Researcher: The target is a PH domain-containing protein from Digenea: MQKSIRANEHQLYYLVNKARENGLAKLSGNLWKRSLDTGKWQLRYFILYQNLLFYFDGERAERPSGVIFLESSYCEPNVNLKSGRDDKTGGQQGNYFTISYRKEGVRQYDLRADTEEECFMWVDAINGASMRLPHQCPLTT

The starting nanobody, numbered sequentially along its chain, is: QVQLVESGGGLVQPGRSLRLSCAASGYSLKYLNVAWYRQAPGKQRELVASINHNGNANYADSVKGRFTISRDNGKNTVYLQMNSLKPEDTAVYYCNVPAFDYWGQGTQVTVSS

Modelled complex:
Amino acid sequence: MQKSIRANEHQLYYLVNKARENGLAKLSGNLWKRSLDTGKWQLRYFILYQNLLFYFDGERAERPSGVIFLESSYCEPNVNLKSGRDDKTGGQQGNYFTISYRKEGVRQYDLRADTEEECFMWVDAINGASMRLPHQCPLTT
Amino acid sequence: QVQLVESGGGLVQPGRSLRLSCAASGYSLKYLNVAWYRQAPGKQRELVASINHNGNANYADSVKGRFTISRDNGKNTVYLQMNSLKPEDTAVYYCNVPAFDYWGQGTQVTVSS
Repeated sequence: MQKSIRANEHQLYYLVNKARENGLAKLSGNLWKRSLDTGKWQLRYFILYQNLLFYFDGERAERPSGVIFLESSYCEPNVNLKSGRDDKTGGQQGNYFTISYRKEGVRQYDLRADTEEECFMWVDAINGASMRLPHQCPLTT
Repeated sequence: QVQLVESGGGLVQPGRSLRLSCAASGYSLKYLNVAWYRQAPGKQRELVASINHNGNANYADSVKGRFTISRDNGKNTVYLQMNSLKPEDTAVYYCNVPAFDYWGQGTQVTVSS
């Protein structure tokens, strides 16, 4: 049982390498992510690859700090419930979004882009990646 | 929805240059990765070059040193500068946005004596 858990780590390393090379990532860039432990916002570098969303301490970090599995998730803008001035986050209304799951006990991820345009772009891309794509690609000629 | 329009293709002699453009409408390219692919008759579509939102580029080995991908976010356009063209470069060239799997209609490049 314990050995099967280690095999999954090797598969993740392979996928991270694929996500970084030759334009295979769907989207990449910096987002602020709210720490589950401290509640503080931390800048992370994100790479969207297939239905996986890797995040790193920085763009040059060799290993991810974590991975968000997007299967069965949903992503939506969160009209910020800002309690007054945004002292440390620098966020504006419309820049926040969440990745959630309908199953109980599964972690929610709170994220923030630098602009509303970037936020909607990430929301659209993540939702596209979380859905099963049509098996027939209509534009293959 | 993004609409991508390629332009700048044509018939040229070997050793000459062409510059392809991919203009996007309905969507900003500012935060997106963009790629150029090509497909020669009877062959599979292959990645030629890609550029991320920071301007970092990658190239297929067959075009390194001859092709340059660049972006102009102010014009919402990505370019492929193709120098020292060879008959092997003859193909339809496609612009692609991987995040949404959108493709342009393609532009023909023919390199022939």

Modeller: All structures and outcomes here come from a prediction model and may not reflect real binding.

Researcher: How do Tyr27 to Asn, Tyr31 to Asn and Phe100 to Tyr in the binder look together?

Modeller: Poor; predicted binding deteriorates sharply, with no reliable pose. In CDR1, both tyrosines lie against target Met121, and Tyr31 also touches Glu117 and Glu118 and hydrogen-bonds to Thr115. In CDR3, Phe100 rests on target Asp124 and Ala125. Small asparagines probably cannot cover this helix, though no edit is isolated.

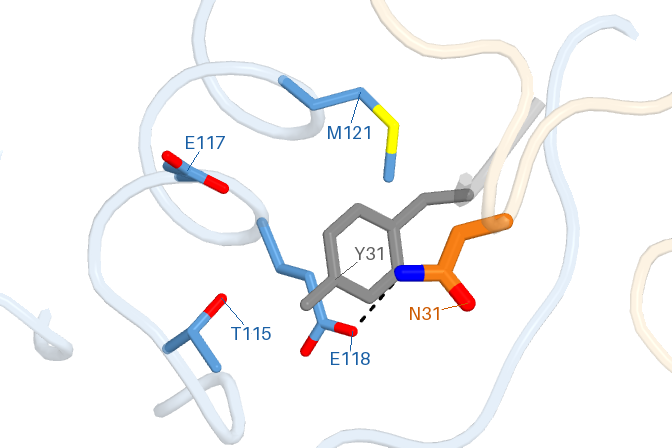
Tyr31 to Asn by target Thr115, Glu117, Glu118 and Met121, with the old side chain gray, the new orange and the target blue. Throughout, dashed lines are the polar contacts of just the one model drawn; the discussion ignores those that don't recur across predictions.

Researcher: Which binds more tightly, the starting design or a variant with Tyr27 to Arg and Pro98 to Leu?

Modeller: The variant, by prediction, so it becomes the current lead. Position 27 trades packing on target Met121 for a salt bridge with Asp124. In CDR3, Leu98 nestles against target Leu24 and Lys26, where proline only grazed the surface. Binder Leu47 also reaches target Leu24, and binder Asn58 bonds to the backbone of target Glu21. Either edit could drive the gain.

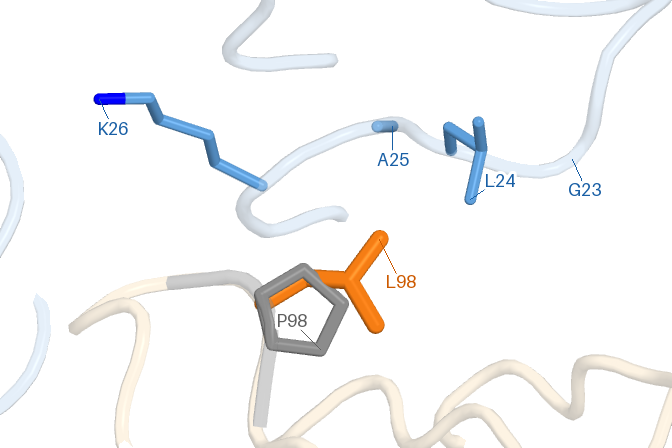
Pro98 to Leu by target Gly23, Leu24, Ala25 and Lys26.

Researcher: Is the effect of Leu32 to Trp with Asn33 to Val positive, negative or null?

Modeller: Strongly negative for predicted affinity, and the pose is uncertain. In the current lead's CDR1, Leu32 contacts target Met121, while Asn33 hydrogen-bonds to target Ser28 and the Ala25 backbone. Valine's side chain cannot make those bonds, and tryptophan may be too bulky.

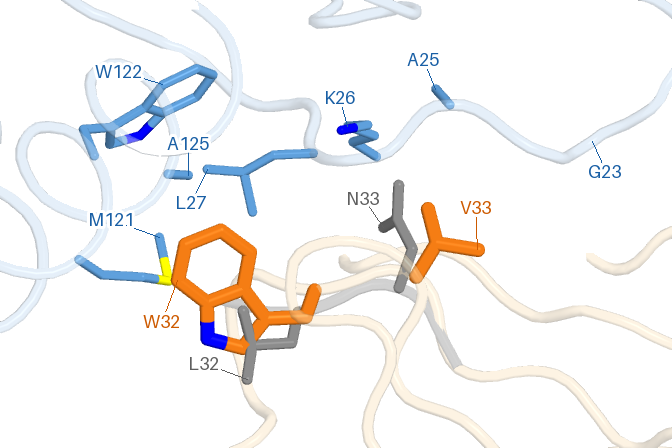
Leu32 to Trp and Asn33 to Val, overlaid on the earlier pose, near target Ala25, Lys26 and Met121.

Researcher: Is Tyr31 to Arg with Asn33 to Asp enhancing, neutral or detrimental?

Modeller: Highly detrimental in the model, which finds no dependable placement. Arginine might seem suited to target Glu117 and Glu118, but it sacrifices the ring lying on Met121. Aspartate lacks the amide hydrogens that Asn33 can donate. Either loss could matter.

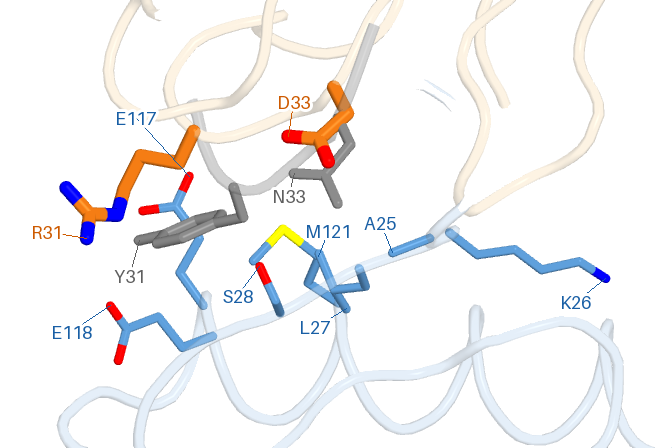
Tyr31 to Arg and Asn33 to Asp near target Ala25, Ser28, Glu117, Glu118 and Met121.

Researcher: Would you keep or drop Leu98 to Phe with Tyr102 to Phe?

Modeller: Drop it; expected binding suffers badly and the pose is unsettled. Tyr102 in CDR3 has no consistent target contact, so I suspect a rigid ring fits poorly where Leu98 meets target Leu24 and Lys26. The pair cannot prove that.

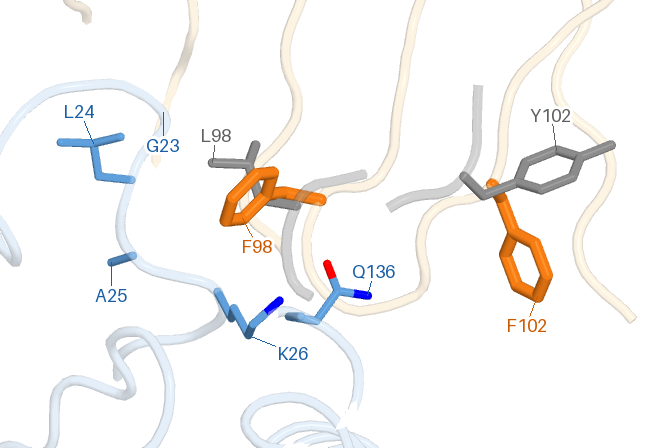
Leu98 to Phe and Tyr102 to Phe near target Leu24, Lys26 and Gln136.

Researcher: How does Leu98 to Gln look?

Modeller: Poor; modelled binding falls steeply. Glutamine still touches target Leu24 and Lys26 and adds a hydrogen bond to the Gly23 backbone. However, binder Ser50 loses its own bond to that backbone, and binder Leu47 leaves target Leu24. A polar amide seems to disrupt this greasy cluster.

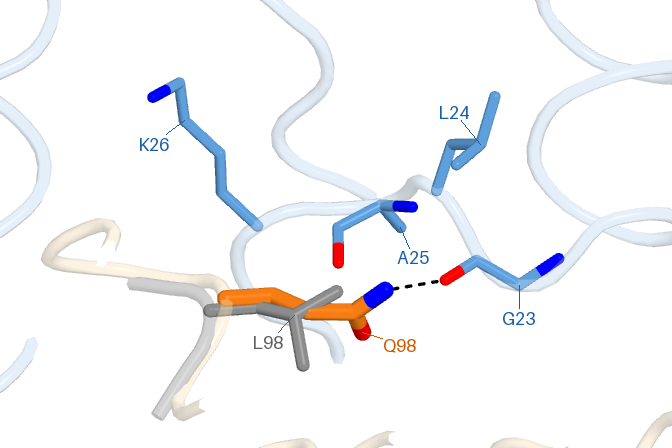
Leu98 to Gln by target Gly23, Leu24, Ala25 and Lys26.

Researcher: How does a variant with Ser50 to Gln, Asn54 to Tyr and Asp101 to Val compare with the current lead?

Modeller: The lead is predicted to bind far more tightly; the variant has no trustworthy pose. In CDR2, Ser50 bonds to the target's Gly23 backbone and Asn54 to its Glu59, and larger residues may spoil that spacing. Asp101 in CDR3 makes no lasting contact, but could also contribute.

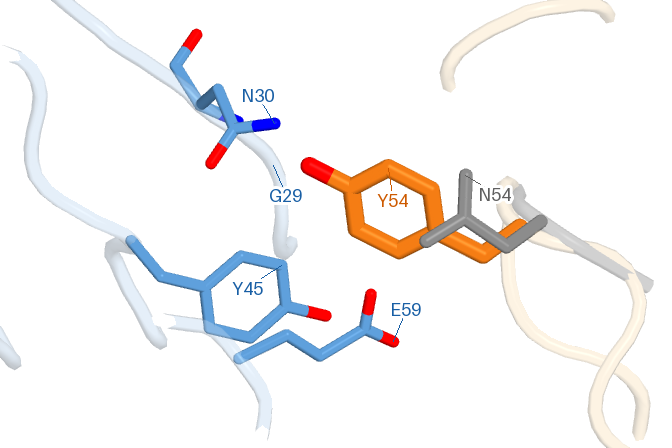
Asn54 to Tyr, overlaid on the earlier pose, near target Gly29, Asn30, Tyr45 and Glu59.

Researcher: What is the effect of Phe100 to Tyr alone?

Modeller: Negative for predicted affinity. The ring stays on target Asp124 and Ala125, and the residue gains a hydrogen bond to the Met121 backbone. Meanwhile binder Tyr31 loses target Thr115 and Glu117. Accommodating the hydroxyl may shift the binder, costing more than the new bond repays.

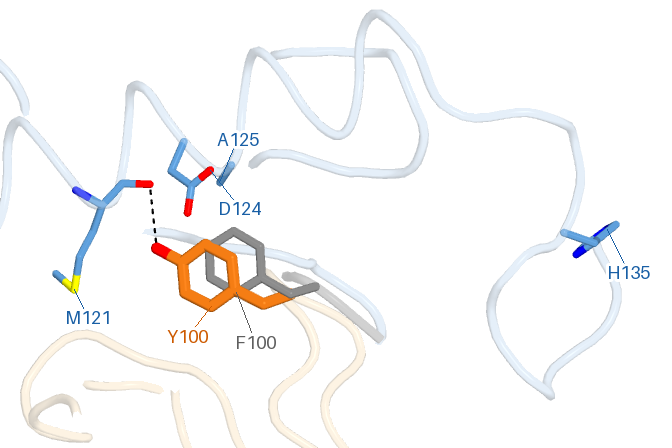
Phe100 to Tyr by target Met121, Asp124, Ala125 and His135.

Researcher: How would you classify Arg27 to Tyr with Lys30 to Arg and Asp101 to Asn?

Modeller: Severely detrimental, as computed. Tyr27 lies against target Phe120 and Met121, but its link to Asp124 is now only a hydrogen bond. Position 30 in CDR1 stays out of steady contact, and Asn101 just brushes target His135. Losing the salt bridge is a plausible cause, as is losing the charge at 101.

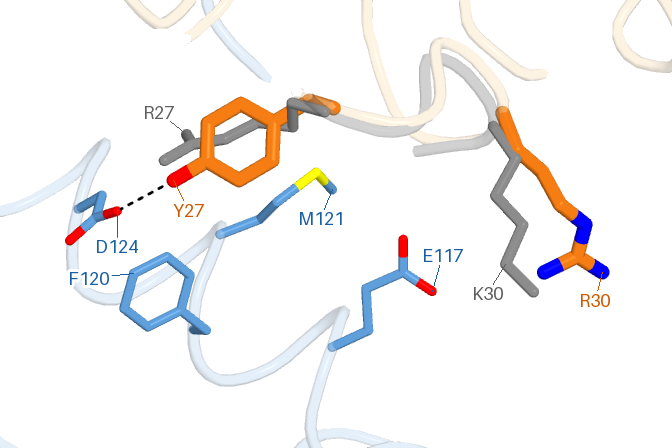
Arg27 to Tyr and Lys30 to Arg near target Glu117, Phe120, Met121 and Asp124.

Researcher: Keep or drop Asp101 to Lys?

Modeller: Drop it; predicted binding suffers greatly and no clear pose emerges. Contacts don't explain this, since Asp101 has no stable target partner. Its negative charge may support the CDR3 conformation, which would also fit the valine and asparagine variants.

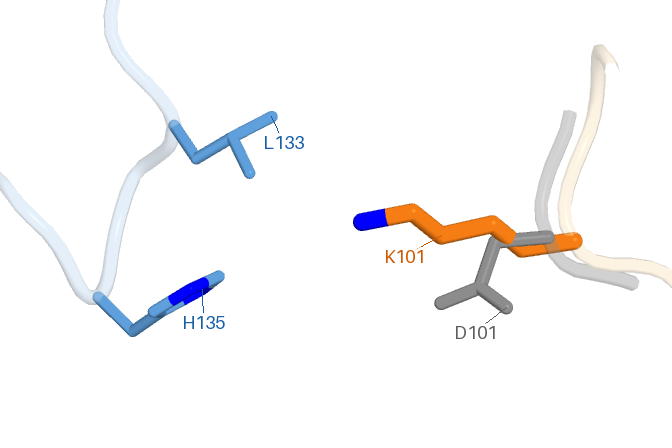
Asp101 to Lys near target Leu133 and His135.

Researcher: How do Ser28 to Pro, Asn54 to Tyr and Asn58 to Ser look?

Modeller: Poor; expected binding drops heavily, without a convincing pose. Binder Ser28 only skims target Glu117, but proline could distort CDR1. Tyr54 again replaces the partner of target Glu59. In CDR2, serine may be too short to match Asn58, which touches target Gly23 and bonds to the Glu21 and Asn22 backbone.

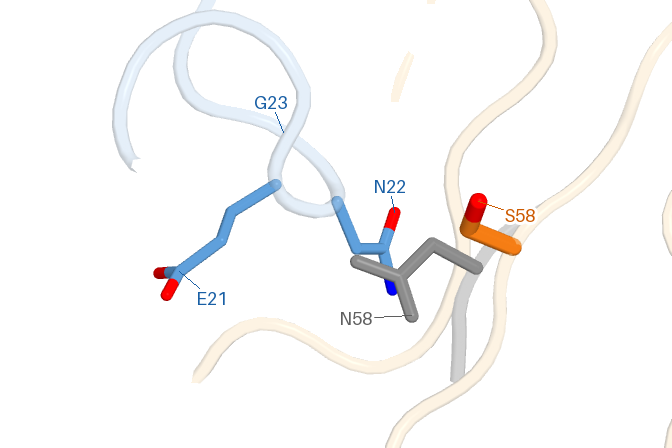
Asn58 to Ser by target Glu21, Asn22 and Gly23.

Researcher: Which binds more tightly, the current lead or Ser50 to Glu with Asn52 to Val and Tyr102 to Val?

Modeller: The lead, by a wide predicted margin; the variant's placement is unreliable. Asn52 in CDR2 and Tyr102 hardly engage the target. Suspicion falls on glutamate putting bulk and charge where Ser50 meets the target's Gly23 backbone, though it isn't isolated.

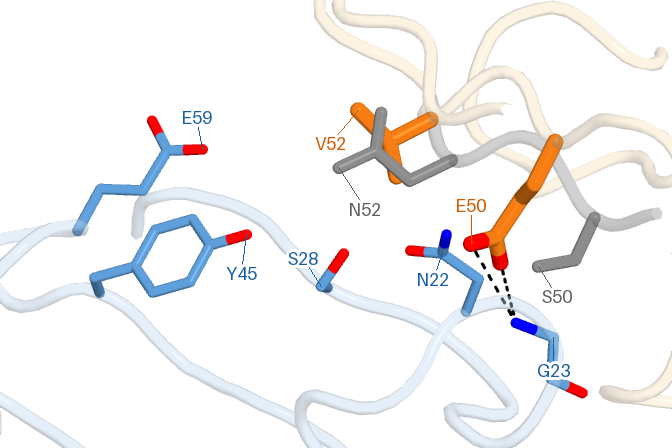
Ser50 to Glu and Asn52 to Val near target Asn22, Gly23, Ser28, Tyr45 and Glu59.

Researcher: Is Asn52 to Ile positive, negative or null?

Modeller: Positive for modelled affinity, making this the current lead. Both residues only graze target Ser28, Tyr45 and Glu59. Binder Ser50 gains a bond to the target's Asn22 backbone, while binder Asn58 loses its bond to Glu21. That exchange doesn't clearly explain the improvement.

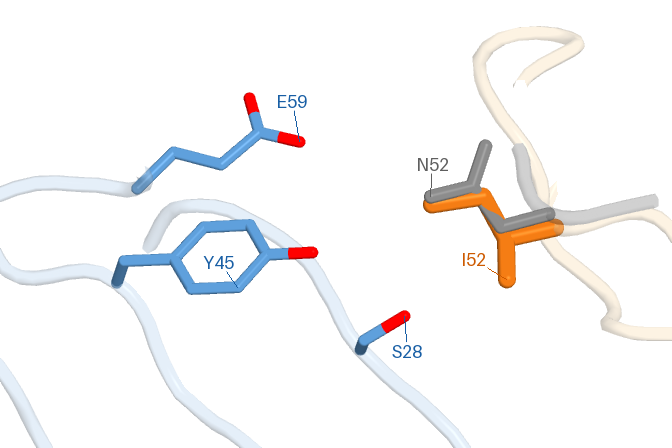
Asn52 to Ile near target Ser28, Tyr45 and Glu59.

Researcher: How would you classify Ser28 to Ala with Val34 to Met and Asn58 to Tyr?

Modeller: Enhancing, by prediction, and all three carry into the current lead. Tyr58 covers target Asn22 and Gly23, where asparagine lay against Asn22 alone. Binder Ala99 regains packing on target Lys26, although Ser50 loses its Asn22 bond. Ala28 still skims target Glu117, and Met34 has no steady contact. A flat ring over the target loop is a plausible benefit, but the credit can't be divided.

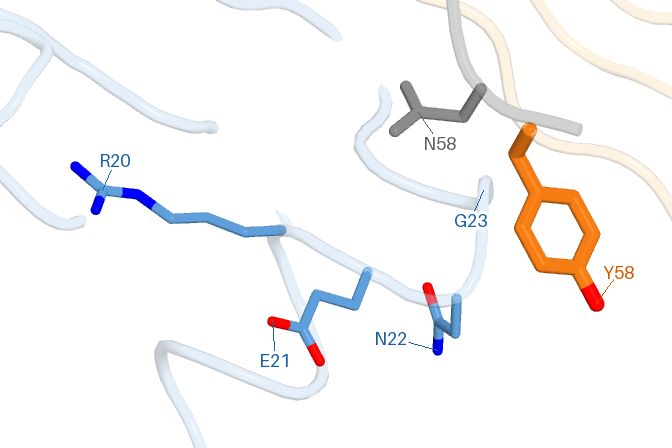
Asn58 to Tyr by target Arg20, Glu21, Asn22 and Gly23.

Researcher: Keep or drop Tyr58 to Ser with Phe100 to Asn?

Modeller: Drop it; computed binding suffers greatly. Ser58 bonds to the target's Glu21 backbone but no longer covers Asn22 and Gly23. Asn100 hardly reaches target Asp124 and Ala125, and loses Met121. Binder Arg27 picks up target Phe120, apparently too little to replace both rings.

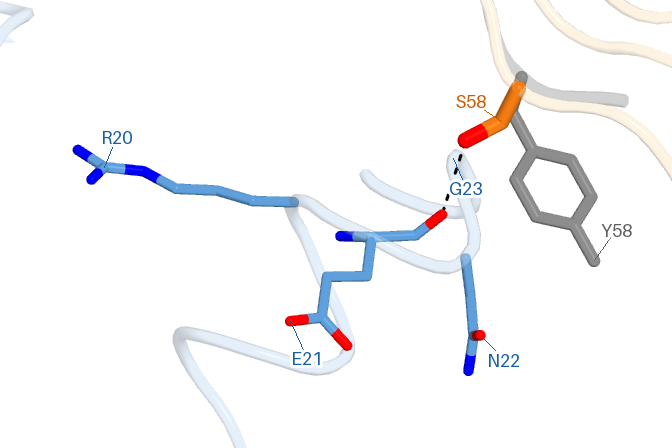
Tyr58 to Ser by target Arg20, Glu21, Asn22 and Gly23.

Researcher: Which design is best overall?

Modeller: The one carrying Arg27, Ala28, Met34, Ile52, Tyr58 and Leu98, with a confident modelled interface and far better predicted binding than the start: QVQLVESGGGLVQPGRSLRLSCAASGRALKYLNMAWYRQAPGKQRELVASIIHNGNAYYADSVKGRFTISRDNGKNTVYLQMNSLKPEDTAVYYCNVLAFDYWGQGTQVTVSS

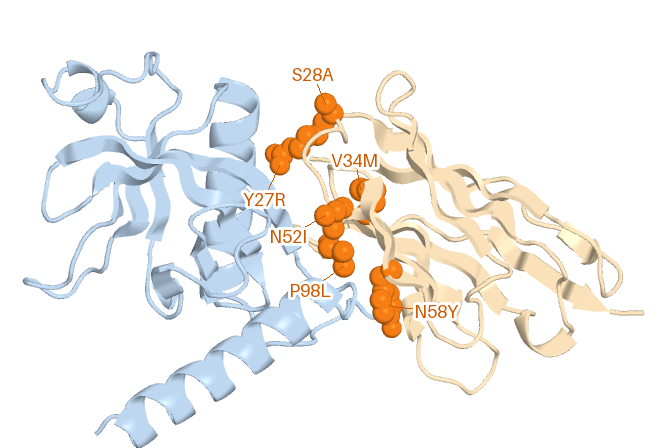
The final complex, with the target pale blue, the binder pale orange and side chains that differ from the start as orange spheres.

Researcher: What does this target want from a binder?

Modeller: Along the target's Met121 helix, the predictions favor Tyr31, Leu32 and Phe100 for packing, with Arg27 pairing with target Asp124. Around target Asn22 to Lys26, they favor nonpolar Leu47 and Leu98, a ring at 58, and Ala99 bonding backbone to backbone with Lys26. The polar anchors are binder Asn33 and His53 at target Ser28, Ser50 at Gly23, and Asn54 at Glu59. Ile52 and Asp101 are preferred despite little direct contact.

The predictions argue against glutamine at 98, tyrosine at 100 and lysine at 101. Less certainly, since those edits came in groups, they disfavor shrinking the contacting rings or enlarging the small polar anchors. An added hydrogen bond does not appear to pay when neighboring contacts are lost.